Substitutions in a nanobody designed against a DUF3892 domain-containing protein

The target is a DUF3892 domain-containing protein from Paenibacillaceae.

Target sequence: MIRIFRSTDQLEAIEFADTDAVTIQQIIKFTGKGVTLDYDADGSDRVGIKKDAKSVVLANLGQFIYKTSSNELGVCDYEYLASSC

Starting nanobody, numbered sequentially along the chain: DVQLVESGGGLVNPGGSLRLSCAASGRHAHSRNIGWFRQAPGKEREFVVAILLNGNTHDAVSLEGRFTISRDNAKNTVYLQINSLRPEDTAVYYCASDLWIYDGDGFPESDVDYWGQGTLVTVSS

The predicted pose of the binder on its target:
């Protein structure tokens, strides 16, 4: 689900809540980028977003993928978004 | 740091079936998005079918469901079952790893991280 947060820049963000196909499709539509699933070293699920040909944004379950007003992508925890963005 | 080895290609009659195998080895080989592409003579390499880490599958709509992908995690092997073979299915079939999912049915080959060397399927005309 997309949420709007306010700071000096307006942000939109989506949660990587699970690896269900609907969630992955929503992340694809939100980012407009290619998406892949991956594991980190302890076997936890990660989602990768291909920001451009040479850079990837990685998010763990429960993290948020956000867009800045300049359409730059980032990842953070909910608490960081609520307090800093 | 993953190697992909295809096998099972060969000559088949129209209407026949063939099963291709893609054996994956290396780091996290059992937990990757795996797919198949093919390149017919004189054509660009095109997406065929993929199976994702979470078990979901995606296939190219133009292939009318004749291509089925499955995975044997115990063997780190992905299979491509090709049914009702037609002469236009003649191509080199490539296994690909770490595919990126885009909106629609496009899986650009430029975003594939790992490729096998390919296996030739020839359907007699």
């Amino acid at each position: 689900m997309i949420r709007i947060f306010r700071s000096t820049d307006q942000l939109e963000a989506i949660e990587f809540a699970d690896t269900d196909a609907v969630t992955i499709q929503q992340i694809i539509k939100f980012t407009g980028k290619g998406v892949t699933l991956d594991y980190d070293a302890d076997g936890s699920d990660r989602v990768g977003i291909k920001k451009d040909a040479k850079s990837v944004v990685l998010a763990n379950l429960g993290q948020f993928i956000y867009k800045t007003s300049s359409n730059e992508l980032g990842v953070c925890d909910y608490e960081y978004l609520a307090s800093s963005c | 740091d993953v190697q992909l080895v295809e096998s099972g290609g060969g000559l088949v009659n129209p209407g026949g079936s063939l099963r291709l195998s893609c054996a994956a080895s290396g780091r996290h080989a059992h937990s990757r998005n795996i797919g198949w592409f093919r390149q017919a003579p004189g054509k660009e390499r095109e997406f065929v079918v993929a199976i994702l880490l979470n078990g979901n599958t995606h296939d190219a709509v133009s292939l009318e469901g004749r291509f089925t992908i499955s995975r044997d995690n115990a063997k780190n092997t992905v299979y491509l079952q090709i049914n009702s073979l037609r002469p236009e299915d003649t191509a080199v079939y490539y296994c690909a790893s770490d595919l990126w999912i885009y909106d629609g049915d496009g899986f650009p080959e430029s975003d594939v991280d790992y490729w096998g060397q390919g296996t030739l399927v020839t359907v007699s005309s």

All structures are modelled, and every effect on binding is predicted from those models rather than measured.

The first mutant combines S31T in CDR1 with I101L and D103G in CDR3, and comes out behind the starting design in the prediction. Originally, binder S31 rests against target Y39, binder I101 touches target I28 and makes a backbone hydrogen bond with target V35, and binder D103 forms a salt bridge with target K29. Glycine cannot supply that charge, but the mutant has no reliable placement, and the individual effects cannot be separated.

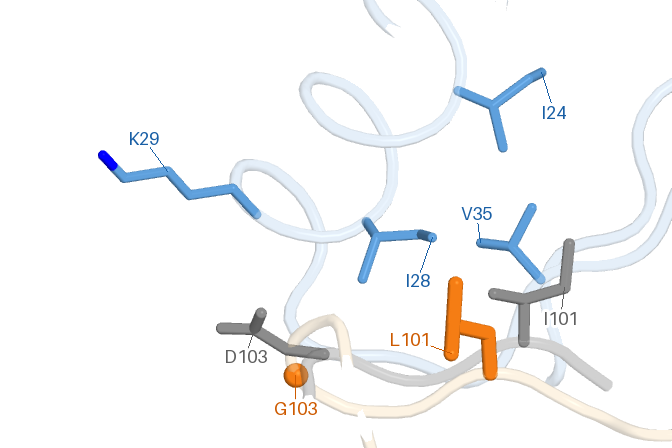
I101L and D103G near target I24, I28, K29 and V35, with old side chains gray, new ones orange and target residues blue. Only one of the repeated predictions is pictured each time, with dashes for its possible hydrogen bonds; the discussion ignores those that don't recur across predictions.

With W100V and Y102T in CDR3, computed binding goes down. Binder W100 spreads across target G34 to T36, G48 to K50 and V56, while binder Y102 lies against target K33 and G34. The replacements yield no dependable model. Exchanging both rings for short, branched side chains probably leaves much of this surface uncovered.

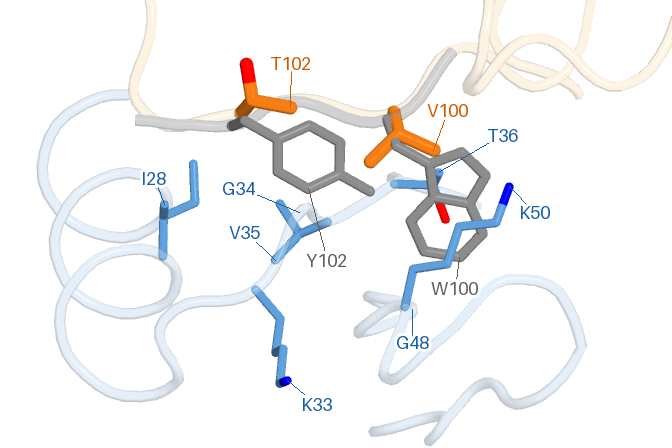
W100V and Y102T beside target K33 to T36, G48 and K50.

The mutant carrying N33D in CDR1 and D111E in CDR3 underperforms in silico. In the starting design, binder N33 hydrogen-bonds to target T36 and binder D111 pairs with target K50. Aspartate lacks asparagine's donor group and glutamate moves the charge farther out, so either contact could suffer, although the new pose is too uncertain to tell.

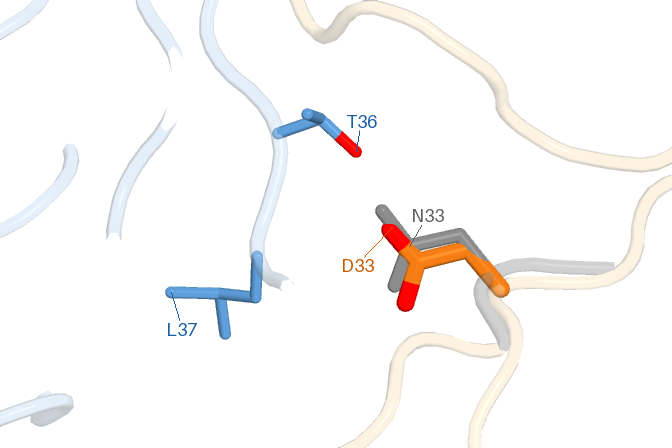
N33D near target T36 and L37, with the mutant overlaid on the earlier pose.

Predicted affinity decreases with L99N and W100Y in CDR3. Binder L99 bonds to target T36 through its backbone, which asparagine could also do in principle, while tyrosine offers less ring surface than binder W100. The mutant cannot be positioned with confidence, so neither explanation nor blame can be settled.

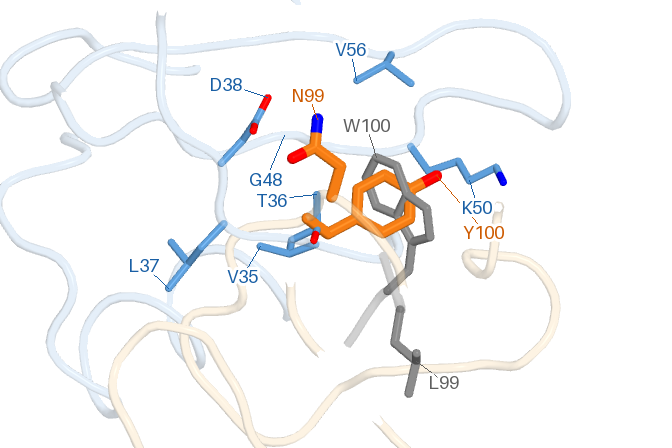
W100Y and L99N near target V35 to D38, K50 and V56, with the mutant overlaid on the earlier pose.

S31E and N33Q together come out behind in the prediction. Both lengthen CDR1 side chains that already reach the target, at Y39 and T36 respectively. The longer polar groups may fit this spacing poorly, but no trustworthy complex is available to show it.

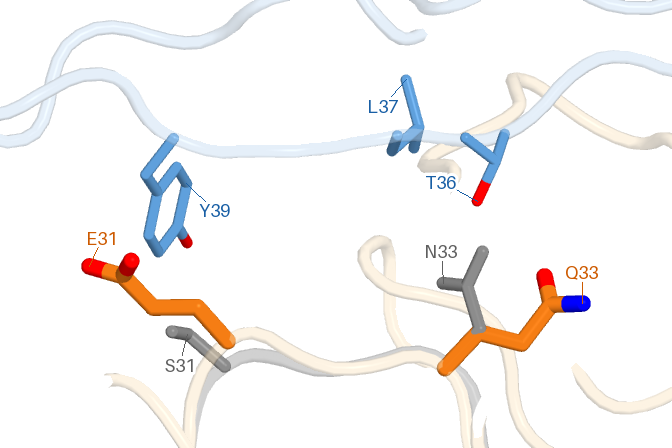
N33Q and S31E near target T36, L37 and Y39, with the mutant overlaid on the earlier pose.

With S31V in CDR1 and P108Y in CDR3, computed binding goes up, and this mutant becomes the running best. The pose shifts. Whereas binder S31 touched target Y39, V31 meets A21 and I24 on the target helix, a nonpolar patch suited to valine. Binder R27 now lies against target Y39, hydrogen-bonds to the backbone of target G43 and forms a salt bridge with target D45. Binder N33 loses its bond to target T36, and binder L53 leaves target L37 and D38. Binder position 108 has no persistent contact before or after, though it may contribute indirectly.

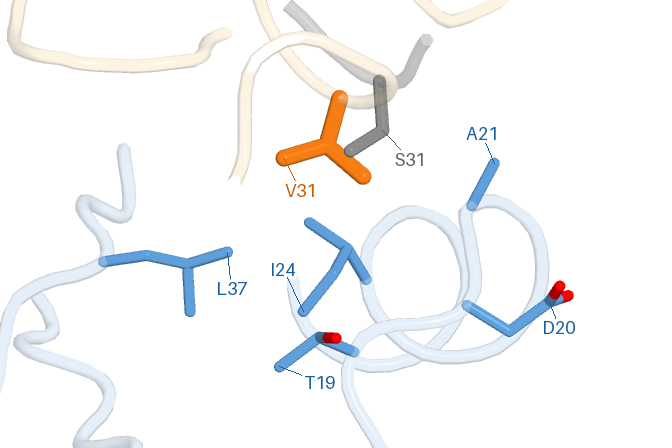
S31V near target T19, D20, A21, I24 and L37, with the old binder overlaid on the new pose.

The CDR3 pair W100E and G104D outperforms the running best in silico and is carried forward. Binder E100 gives up most of tryptophan's broad contact, keeping target G34 and forming a salt bridge with target K50, which plausibly compensates. Binder position 104 makes no steady contact in either form. Elsewhere, binder I101 gains target I24 and L37, while binder V31, L99 and Y102 lose their interactions with target I24, T36 and G34, respectively.

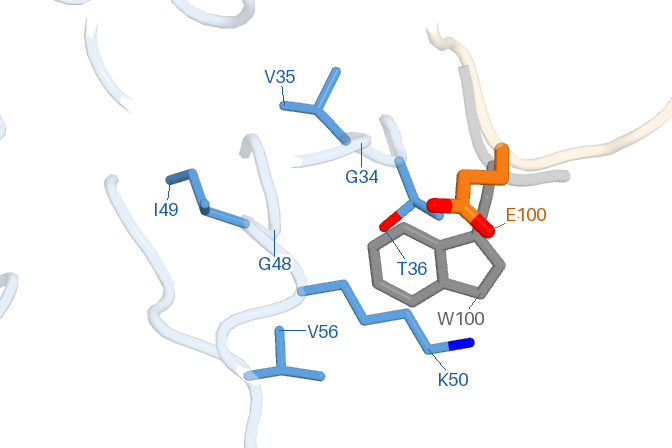
W100E beside target G34 to T36, G48 to K50 and V56.

Predicted affinity decreases sharply with R27I in CDR1 and N54D in CDR2. Isoleucine can reproduce neither the salt bridge from binder R27 to target D45 nor its hydrogen bond to target G43. Since binder N54 only grazes target Q25, losing arginine is the likelier cause, although the substitutions are not tested separately and the mutant's pose is unresolved.

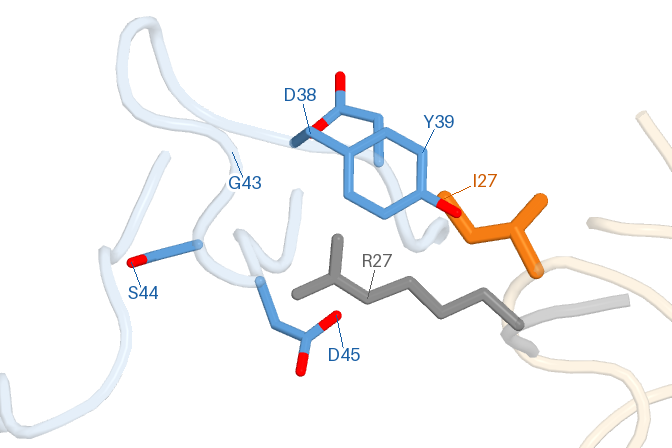
R27I near target D38, Y39 and G43 to D45, with the mutant overlaid on the earlier pose.

The mutant with R27Q and D103S comes out far behind in the prediction. Glutamine can donate hydrogen bonds but lacks the reach and charge that binder R27 brings to target D45. Serine also shortens binder D103, which by now rests against target I28. No reliable complex emerges, and the result is consistent with a need for arginine at 27 without proving it.

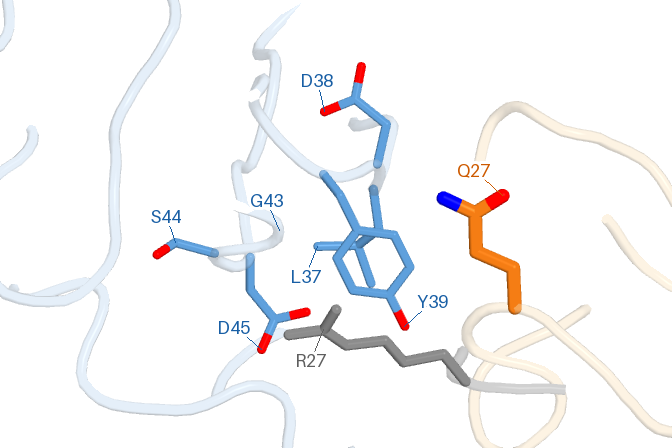
R27Q near target L37 to Y39 and G43 to D45.

Computed binding goes down with N54S and I101L. Binder position 54 merely brushes target Q25 with either residue. Binder L101 keeps the backbone bond to target V35 and the contacts with target V35 and L37, but loses I24 and I28 on the target helix. Isoleucine branches closer to the backbone than leucine and apparently fills this space between helix and strand better.

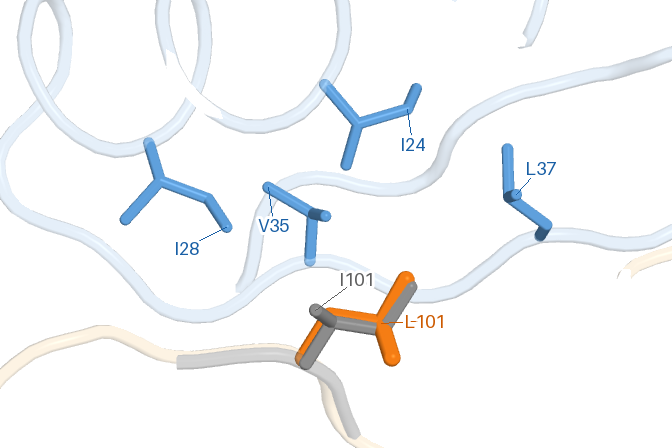
I101L among target I24, I28, V35 and L37.

L99R together with E100W comes out ahead in the prediction and becomes the running best. Binder L99 had only slight contact with target V35 and T36, whereas R99 restores the backbone hydrogen bond to T36. Binder W100 trades glutamate's salt bridge for ring contact with target G34, V35, T36 and K50. Binder Y102 regains target G34, and binder I101 loses target L37. CDR3 seems better seated along the target strand, but tryptophan returns in a changed setting and cannot take the credit alone.

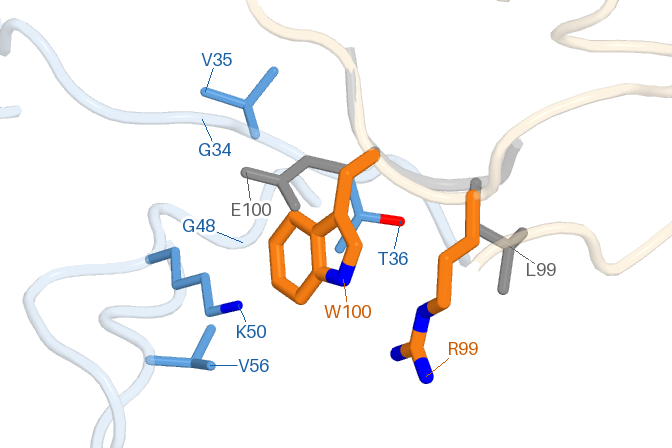
E100W and L99R beside target G34 to T36, G48, K50 and V56.

With H30S in CDR1 and W100Y, the design underperforms by a wide margin in silico. Binder H30 hydrogen-bonds to the backbone of T19 in a target loop, which serine may be too short to reach. Tyrosine may also cover target G34 to T36 and K50 less fully than binder W100. Both ideas remain tentative because the mutant's placement is uncertain.

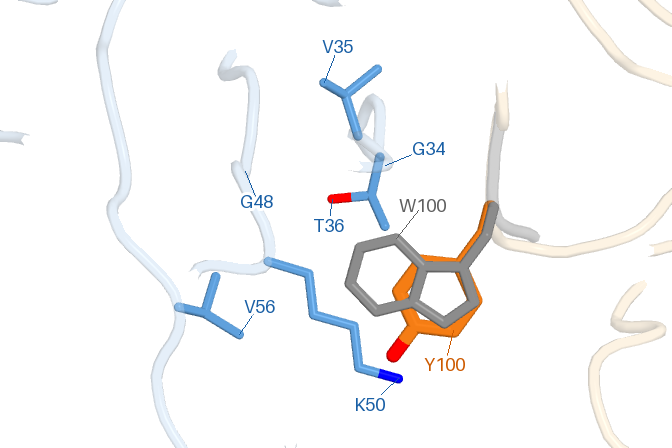
W100Y beside target G34 to T36, G48, K50 and V56.

Predicted affinity increases with A29S, N33D and D111E, and all three enter the running best. Binder positions 29 and 33 in CDR1 make no lasting target contact before or after. Binder D111 has none at this stage either, but the longer E111 reaches target K50 to form a salt bridge, a plausible source of the gain. N33D and D111E were unfavorable together in the starting pose, where both original residues had partners, so their effect appears to depend on context.

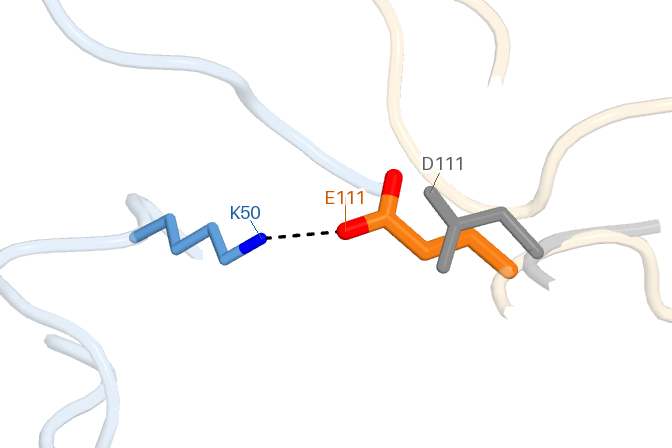
D111E beside target K50.

Computed binding goes down steeply with W100L and E111W. Leucine lacks the flat ring that binder W100 lays over target G34 to T36, K50 and V56, and tryptophan cannot replace the salt bridge from binder E111 to K50. The mutant has no well-defined pose, perhaps because both partners of that lysine change at once.

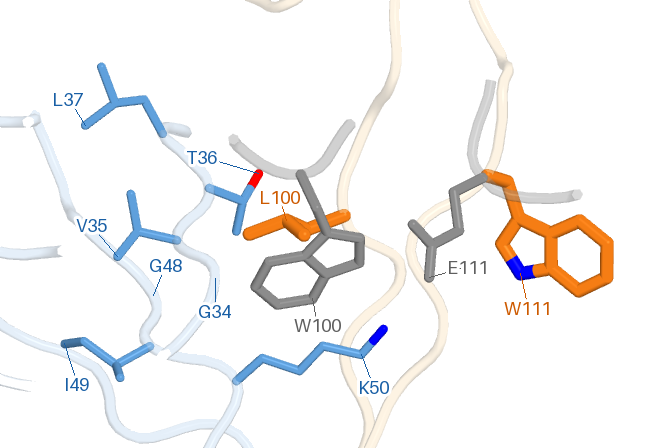
W100L and E111W near target G34 to L37 and G48 to K50, with the mutant overlaid on the earlier pose.

R27G, Y102R and D103I together come out far behind in the prediction. Binder G27 loses arginine's bonds to target G43 and D45 and scarcely reaches target Y39. Binder R102 loses tyrosine's hydrogen bond to target K50 and most of its contact with target G34, and its charge may repel the lysine. Binder I103 retains aspartate's contact with target I28. The bonds from binder R99 to target T36 and from binder E111 to K50 also disappear. New contacts from binder H28 and I101 to target Y39 and L37, respectively, apparently fail to compensate.

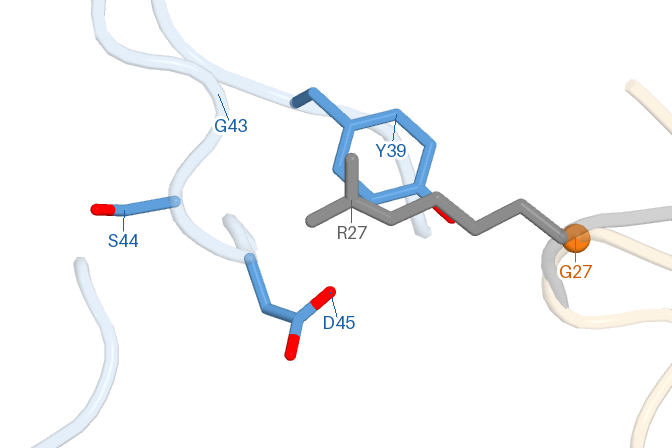
R27G near target Y39 and G43 to D45.

For Y102S with E111I, predicted affinity decreases greatly. Binder S102 touches target I28 in place of tyrosine's partners, target G34 and K50, and binder I111 cannot maintain the salt bridge to K50. Binder I101 gains target L37, but both it and binder D103 leave I28. Although binder D103 and D105 now pair with K50, the result suggests that nearby negative charge is no substitute for the previous arrangement of CDR3.

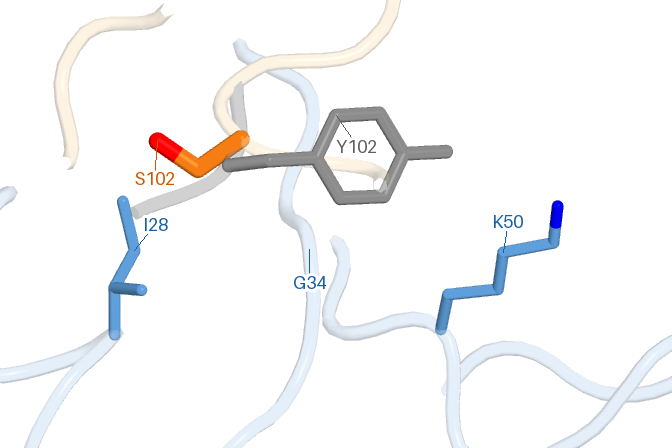
Y102S near target I28, G34 and K50.

The mutant with W100Y and I101F strongly underperforms in silico. It shrinks the ring lying over target G34 to T36, K50 and V56, and puts a bulky ring where binder I101 fits against target I28 and V35. Reduced coverage and crowding are both possible, but the modelled complex is too uncertain to distinguish them.

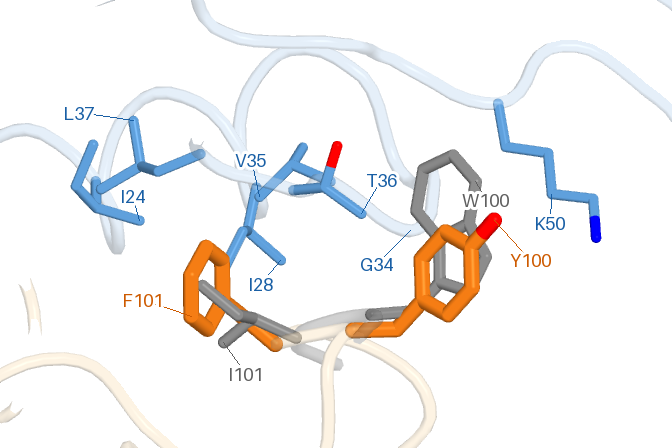
W100Y and I101F near target I24, I28, G34 to L37 and K50.

The overall best design carries A29S, S31V, N33D, L99R, G104D, P108Y and D111E. It comes out far ahead of the start in the prediction, with a confidently modelled interface.

Final nanobody: DVQLVESGGGLVNPGGSLRLSCAASGRHSHVRDIGWFRQAPGKEREFVVAILLNGNTHDAVSLEGRFTISRDNAKNTVYLQINSLRPEDTAVYYCASDRWIYDDDGFYESEVDYWGQGTLVTVSS

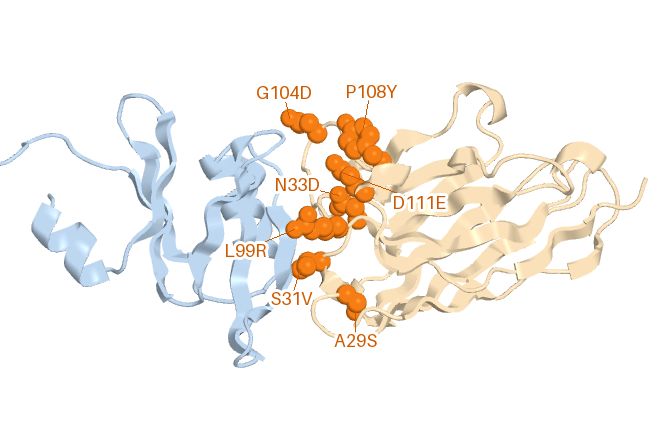
The final complex, with the target pale blue, the binder pale orange and side chains that differ from the start shown as orange spheres.

Against this target, the predictions favor a CDR3 that makes backbone hydrogen bonds to target V35 and T36 through binder I101 and R99. Isoleucine suits position 101, between target I28 and V35. Tryptophan at 100 covers the surface from target G34 to K50 and V56, although glutamate is accommodated in one setting by pairing with K50. That lysine is best served by a hydrogen bond from binder Y102 and a long acidic side chain at 111. In CDR1, the predictions favor arginine at 27 for target Y39, G43 and D45, histidine at 30 for the target T19 backbone, and a small nonpolar residue at 31 for target A21. Binder D1, H28 and L53 add contacts but are never varied.

Substitutions to avoid, judging from the predictions, include uncharged residues at binder position 27, tyrosine or aliphatic residues at 100, leucine or phenylalanine at 101, loss of the ring at 102, and hydrophobic residues at 111. Every mutant combines substitutions, so these individual preferences remain inferences.